The binder covers a largely helical, hydrophobic surface of the flagellar protein FlgN from Methanomicrobiales, lined with leucine, isoleucine, methionine and phenylalanine and edged with glutamates. The binder itself is a helical miniprotein of 88 residues that starts out meeting this surface mainly through helices 2 and 4.

Target sequence: MNTDATVKKIQNLEIMIASLTELLDVQEIVVGEQSELIEQDKASLKESNDRFLSFIKEATMRFKNPLVVIEENLASVVNDIERDEFESRNAALLLKVQIKNLEQIRLNIIELNKAIIEHSGEMSEVSKKFLME

Starting binder: QSLAQALANAADESTILETIAILAGILALFILSSLPDDAAEEHYREFRKVSAVADDEDKFAKALAKFAKKARRIVLRNIRRERRERGS

Folding the sequences together gives this model.
């Protein structure tokens, strides 16, 4: 086992998960603003937009909960390393939990893809280019 | 030894990195769909920098962190602009 390579991978995973958590925070800001706009303009598009925003809120929480758990466990392993308390068995057990949490996120992605396809008629040209990649 | 293998499996770059990249792409798409064309184009351009380095873990981690910060700035700037255009 190469401990330096393993530590680097754990550090990179923590950075990536924290970055995903920040993107989820940004999405929560977007949903909050869109909810305010819908409340102001209820007469024309409320029902369709409410269903889509409700789905996005639900999907966001389904990603956020396992990501918070992943971030906390990765931070714990990093702290153990910094305090010279790293133990391979404990780190492996914590990382196995993170793999299971990532698998839950994969399942949530499948549900989300179905919803995106259902609402794709309102996609912008930039969003369509994004999907064609 | 089995613990060493568990750590290697847990850090398996192809599976974990792929899942993170897919989720990052989905979140980028959700944010993109909420932006007007000019902000959406800026946001898309910033995301392409992340996808350009998706096969290099160190570069990807750094690029993703930068993208998340830029996405926040783009969204907040757009919200301030739209609130100003509504008049209060």
């Amino acid at each position: 086992m190469n401990t330096d390579a393993t530590v680097k991978k754990i550090q990179n995973l923590e950075i990536m998960i924290a970055s995903l958590t920040e993107l989820l925070d940004v999405q929560e800001i977007v949903v909050g603003e869109q909810s305010e706009l819908i409340e102001q303009d209820k007469a024309s598009l409320k029902e369709s937009n409410d269903r889509f925003l409700s789905f996005i809120k639900e999907a966001t929480m389904r990603f956020k909960n396992p990501l918070v758990v992943i971030e906390e466990n990765l931070a714990s392993v990093v702290n153990d390393i910094e305090r010279d308390e790293f133990e391979s068995r404990n780190a492996a057990l914590l990382l196995k939990v993170q793999i299971k949490n990532l698998e839950q996120i994969r399942l949530n992605i499948i549900e989300l893809n179905k919803a995106i396809i259902e609402h794709s008629g309102e996609m912008s040209e930039v969003s369509k280019k994004f999907l064609m990649e | 030894q089995s613990l060493a293998q568990a750590l290697a499996n847990a850090a398996d770059e192809s599976t974990i990195l792929e899942t993170i990249a897919i989720l990052a792409g989905i979140l980028a798409l959700f944010i993109l769909s909420s932006l007007p064309d000019d902000a959406a184009e800026e946001h898309y351009r910033e995301f392409r920098k992340v996808s350009a380095v998706a096969d290099d873990e160190d570069k990807f981690a750094k690029a993703l962190a930068k993208f998340a910060k830029k996405a926040r700035r783009i969204v907040l700037r757009n919200i301030r602009r739209e609130r100003r255009e509504r008049g209060s």

All structures and binding outcomes here are computed predictions, with no measurement behind them. Each mutant is compared with the template, the best design up to that point, and every swap is in the binder.

D12P is predicted to be neutral. Neither aspartate nor proline keeps a lasting contact with the target from this loop, and the starting design remains the template.

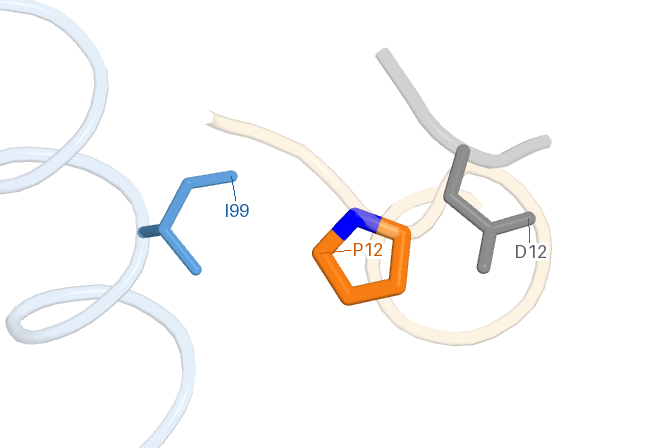
D12P near target I99, with the old side chain in gray, the new one in orange and the target in blue. In every panel, a dashed line is a polar contact in that particular model; a bond that most other predictions lack is treated as absent in the text.

L23V, in helix 2, is expected to make no real difference. Leucine lies against target L20, F63, L67 and I105, whereas valine keeps L20 and picks up I109. A smaller nonpolar side chain seems adequate here, but the template keeps its leucine.

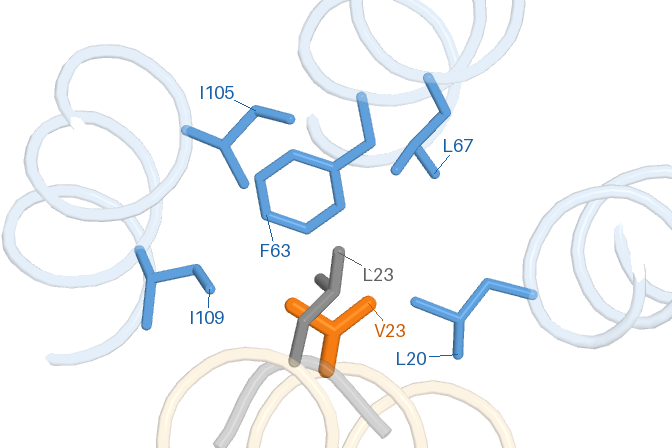
L23V among target L20, F63, L67, I105 and I109.

The mutant L7I+A11Q+I31F is predicted to be neutral and is set aside. In helix 1, binder L7 rests on target T6, A91, A92 and L95, while isoleucine only grazes T6 and I10. The new loop glutamine brushes target I99. In helix 2, phenylalanine extends position 31 from target V26 to L23 and Q27 as well. Losses and gains may cancel, though the swaps cannot be separated.

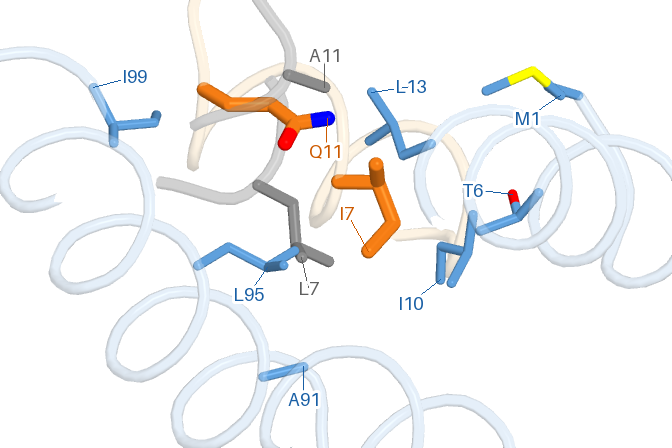
L7I and A11Q with target M1, T6, I10, L13, A91, L95 and I99.

D12P+I22T+S34G is expected to help, and becomes the template. The loop proline still has no lasting partner. In helix 2, threonine sits on target I109 as isoleucine did, and glycine trades serine's packing against target V30 for a light touch on V30 and Q34. Elsewhere, binder L3 gains target T6, I10 and F86. Since D12P alone is neutral, the benefit probably involves one or both of the other swaps.

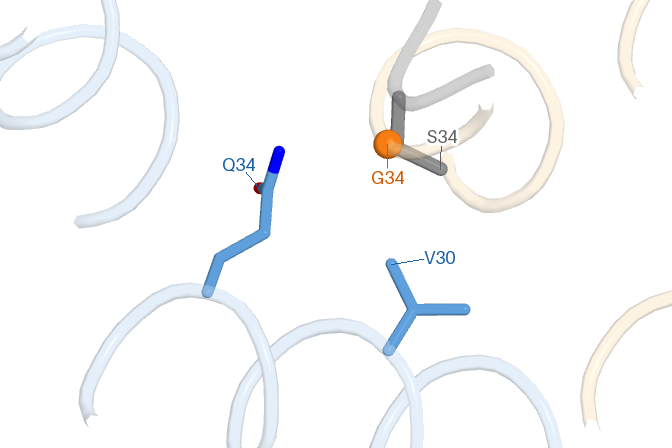
S34G beside target V30 and Q34.

L27Q is predicted to be deleterious. Leucine leans from helix 2 onto target L23; glutamine touches target L20, L23 and L24 and hydrogen-bonds to the L20 backbone. Those added contacts probably fail to repay the cost of stripping water from an amide among leucines.

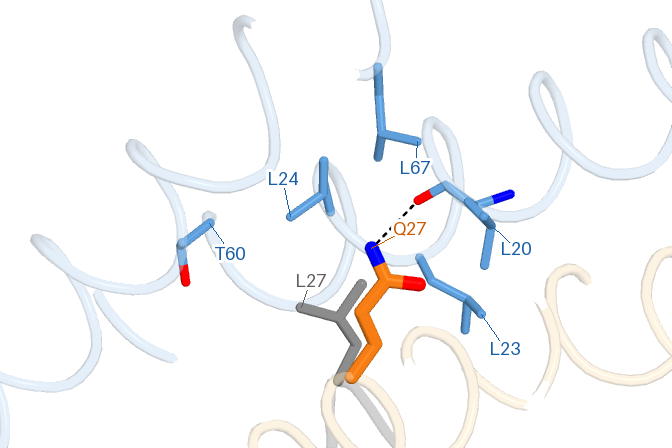
L27Q with target L20, L23, L24, T60 and L67.

In helix 4, L64K is expected to hurt badly. Leucine rests against target M16 and S19, but with lysine the binder cannot be placed reliably, so there are no new contacts to read. A likely cause is the burial of a charge next to the methionine.

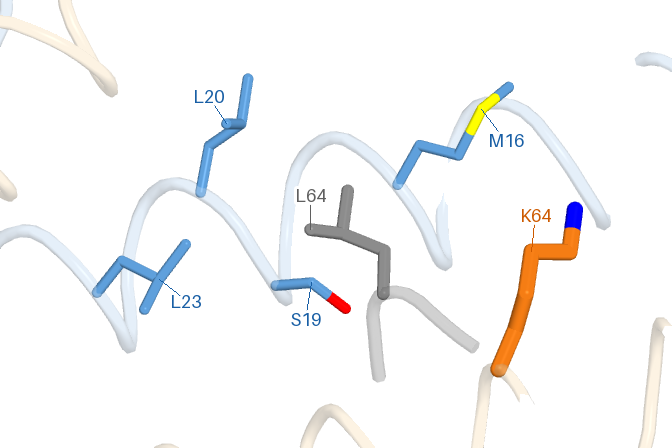
L64K laid onto the template's pose, with target M16, S19, L20 and L23.

For L23K, the predicted effect is deleterious. Leucine's packing against target L20, F63 and L67 disappears, lysine finds no stable partner, and the binder sits differently. Given that valine is tolerated, this pocket appears to care more about nonpolar character than exact size.

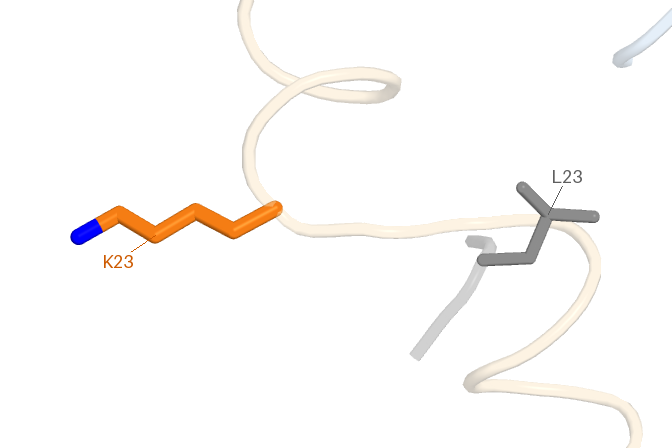
L23K, with the template binder laid onto the new pose.

V75Y is expected to hurt. Valine fits from helix 4 against target V26 and V30, while tyrosine meets I29 and V30. Farther off, binder F30 loses target F55 and T60, suggesting that the bulky ring disturbs how the helices seat.

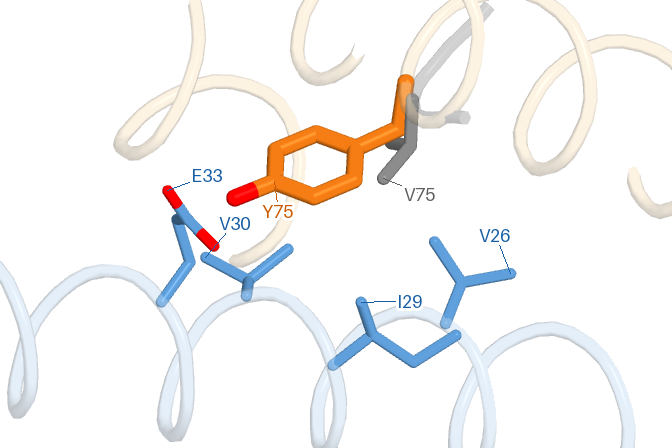
V75Y with target V26, I29, V30 and E33.

L32G is predicted to be strongly beneficial and joins the template. Leucine in helix 2 covers target V126, S127 and F130, whereas glycine only skims S127, so the local contacts do not explain the gain. The binder's N-terminus, however, changes partners: its L3 leaves target T6, I10 and F86 for a backbone-to-backbone hydrogen bond with target L131, and its S2 settles against target M132 and E133. Removing the side chain may make room for the two chain ends to pair.

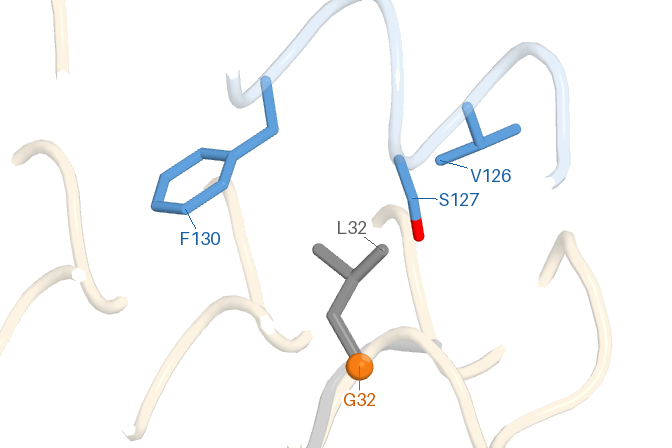
L32G beside target V126, S127 and F130.

R86L, at the end of helix 4, is expected to help and is carried forward. Arginine touches target L37, while leucine has no lasting contact. Elsewhere, binder L64 gains target L20 and binder S14 loses a backbone hydrogen bond with target R106. These changes offer no clear explanation.

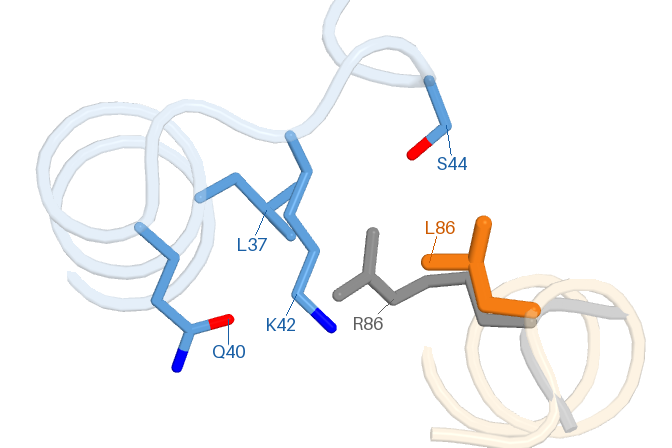
R86L with target L37, Q40, K42 and S44.

Q1P is predicted to be neutral, leaving the template unchanged. Either residue merely brushes target E133 from the tip of the chain, so there seems little to gain or lose locally.

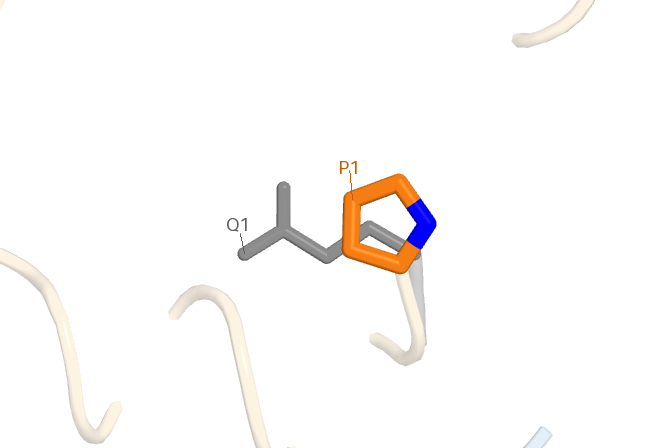
A close view of Q1P.

Next door, S2R is expected to hurt. Serine nestles against target M132 and E133, but arginine holds neither, despite the glutamate's opposite charge. Binder L3 and A4 also lose their packing against target L131, and A4 its backbone hydrogen bond. The long side chain probably fits poorly where the chain ends meet.

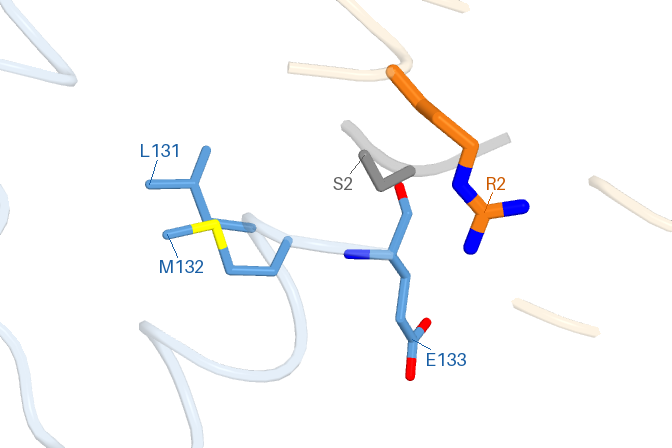
S2R with target L131, M132 and E133.

I20L is predicted to be strongly deleterious. This helix 2 position keeps target M16 but exchanges target L20 for L67. The binder shifts, and its N-terminus loses packing against target L131, M132 and E133. Since the two side chains are isomers, shape is the likely issue: isoleucine branches closer to the backbone.

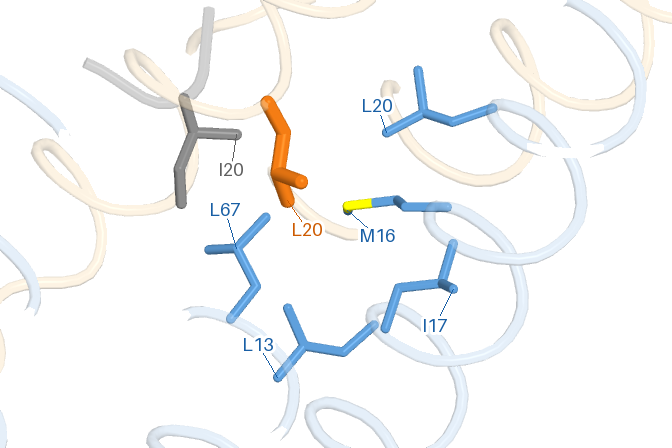
I20L among target L13, M16, I17, L20 and L67.

The helix 2 swap I26A is expected to hurt. Isoleucine spans target I109 and I116, while alanine scarcely reaches L112. Binder T22 also loses target I109, and binder L7 loses target I116 and a backbone hydrogen bond with N113. A methyl group seems too small to fill this hydrophobic stretch.

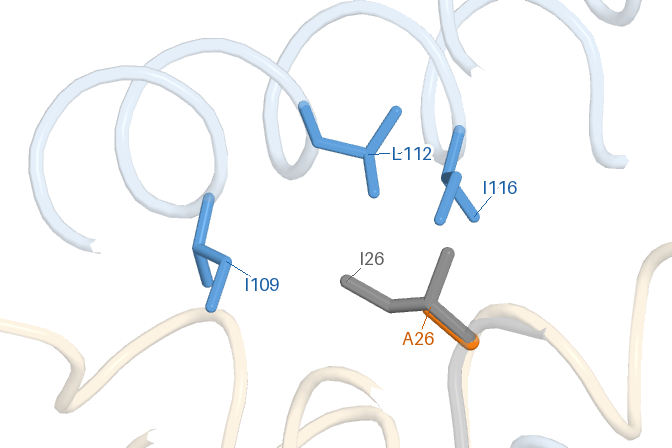
I26A with target I109, L112 and I116.

With G34V, the predicted effect is severely deleterious. Glycine makes a backbone hydrogen bond with target Q34; valine instead presses against target V30, Q34 and L53. Its branched side chain probably crowds a close approach of helix 2 that accommodates glycine or serine.

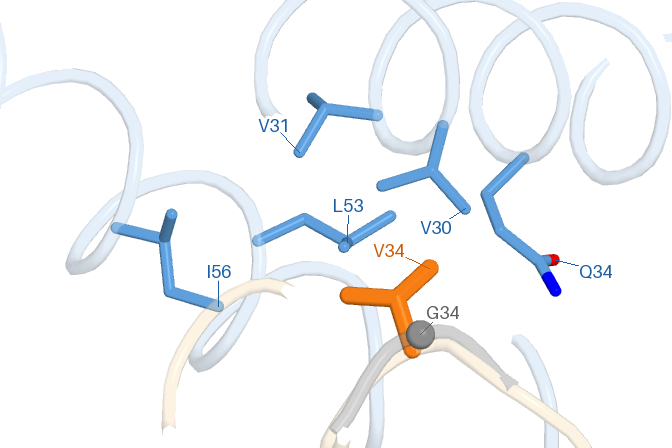
G34V with target V30, V31, Q34, L53 and I56.

L27I is expected to neither help nor hurt, and is not kept. Isoleucine retains leucine's contact with target L23 and adds L24. Set beside the glutamine mutant, this suggests that hydrophobicity matters here more than branching.

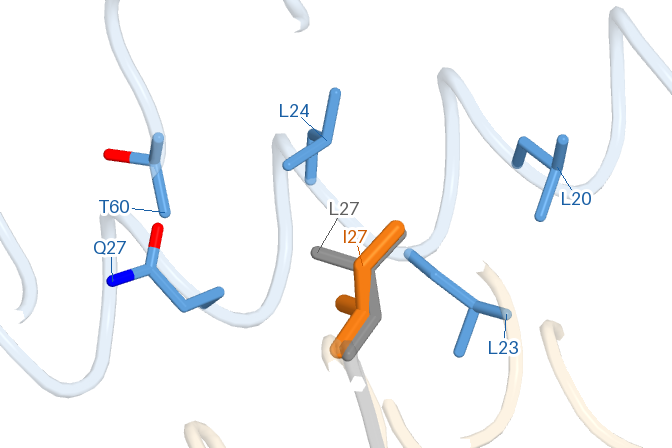
L27I with target L20, L23, L24, Q27 and T60.

The best design overall carries D12P+I22T+L32G+S34G+R86L. It is predicted to bind far better than the start, with a confidently modelled interface.

Final binder: QSLAQALANAAPESTILETIATLAGILALFIGSGLPDDAAEEHYREFRKVSAVADDEDKFAKALAKFAKKARRIVLRNIRRERRELGS

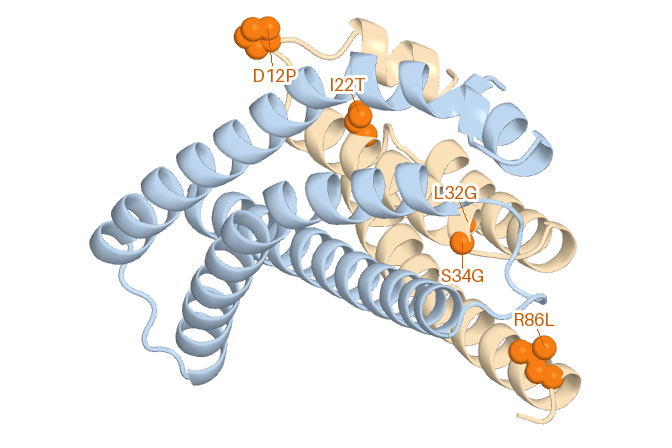
The final complex, with the target in pale blue, the binder in pale orange and the side chains that differ from the start as orange spheres.

Against this target, the predictions favor a nonpolar core on binder helices 2 and 4. That means isoleucine at 20 against target M16 and L20, leucine or valine at 23, a substantial side chain such as isoleucine at 26 against target I109 and I116, and leucine or isoleucine at 27. Helix 4 does best with leucine at 64 and a compact valine at 75. Binder F30 adds hydrophobic packing, and binder R72 and R83 form salt bridges with target E22, E33 and E36, though no mutant tests these positions.

The predictions also favor small residues where the chains come close: glycine at binder 32 and 34, and serine at 2, with the binder's N-terminal backbone paired to target L131. They argue against lysine at binder 23 or 64, glutamine at 27, alanine at 26, added bulk at 2, 34 or 75, and even the seemingly conservative leucine at 20.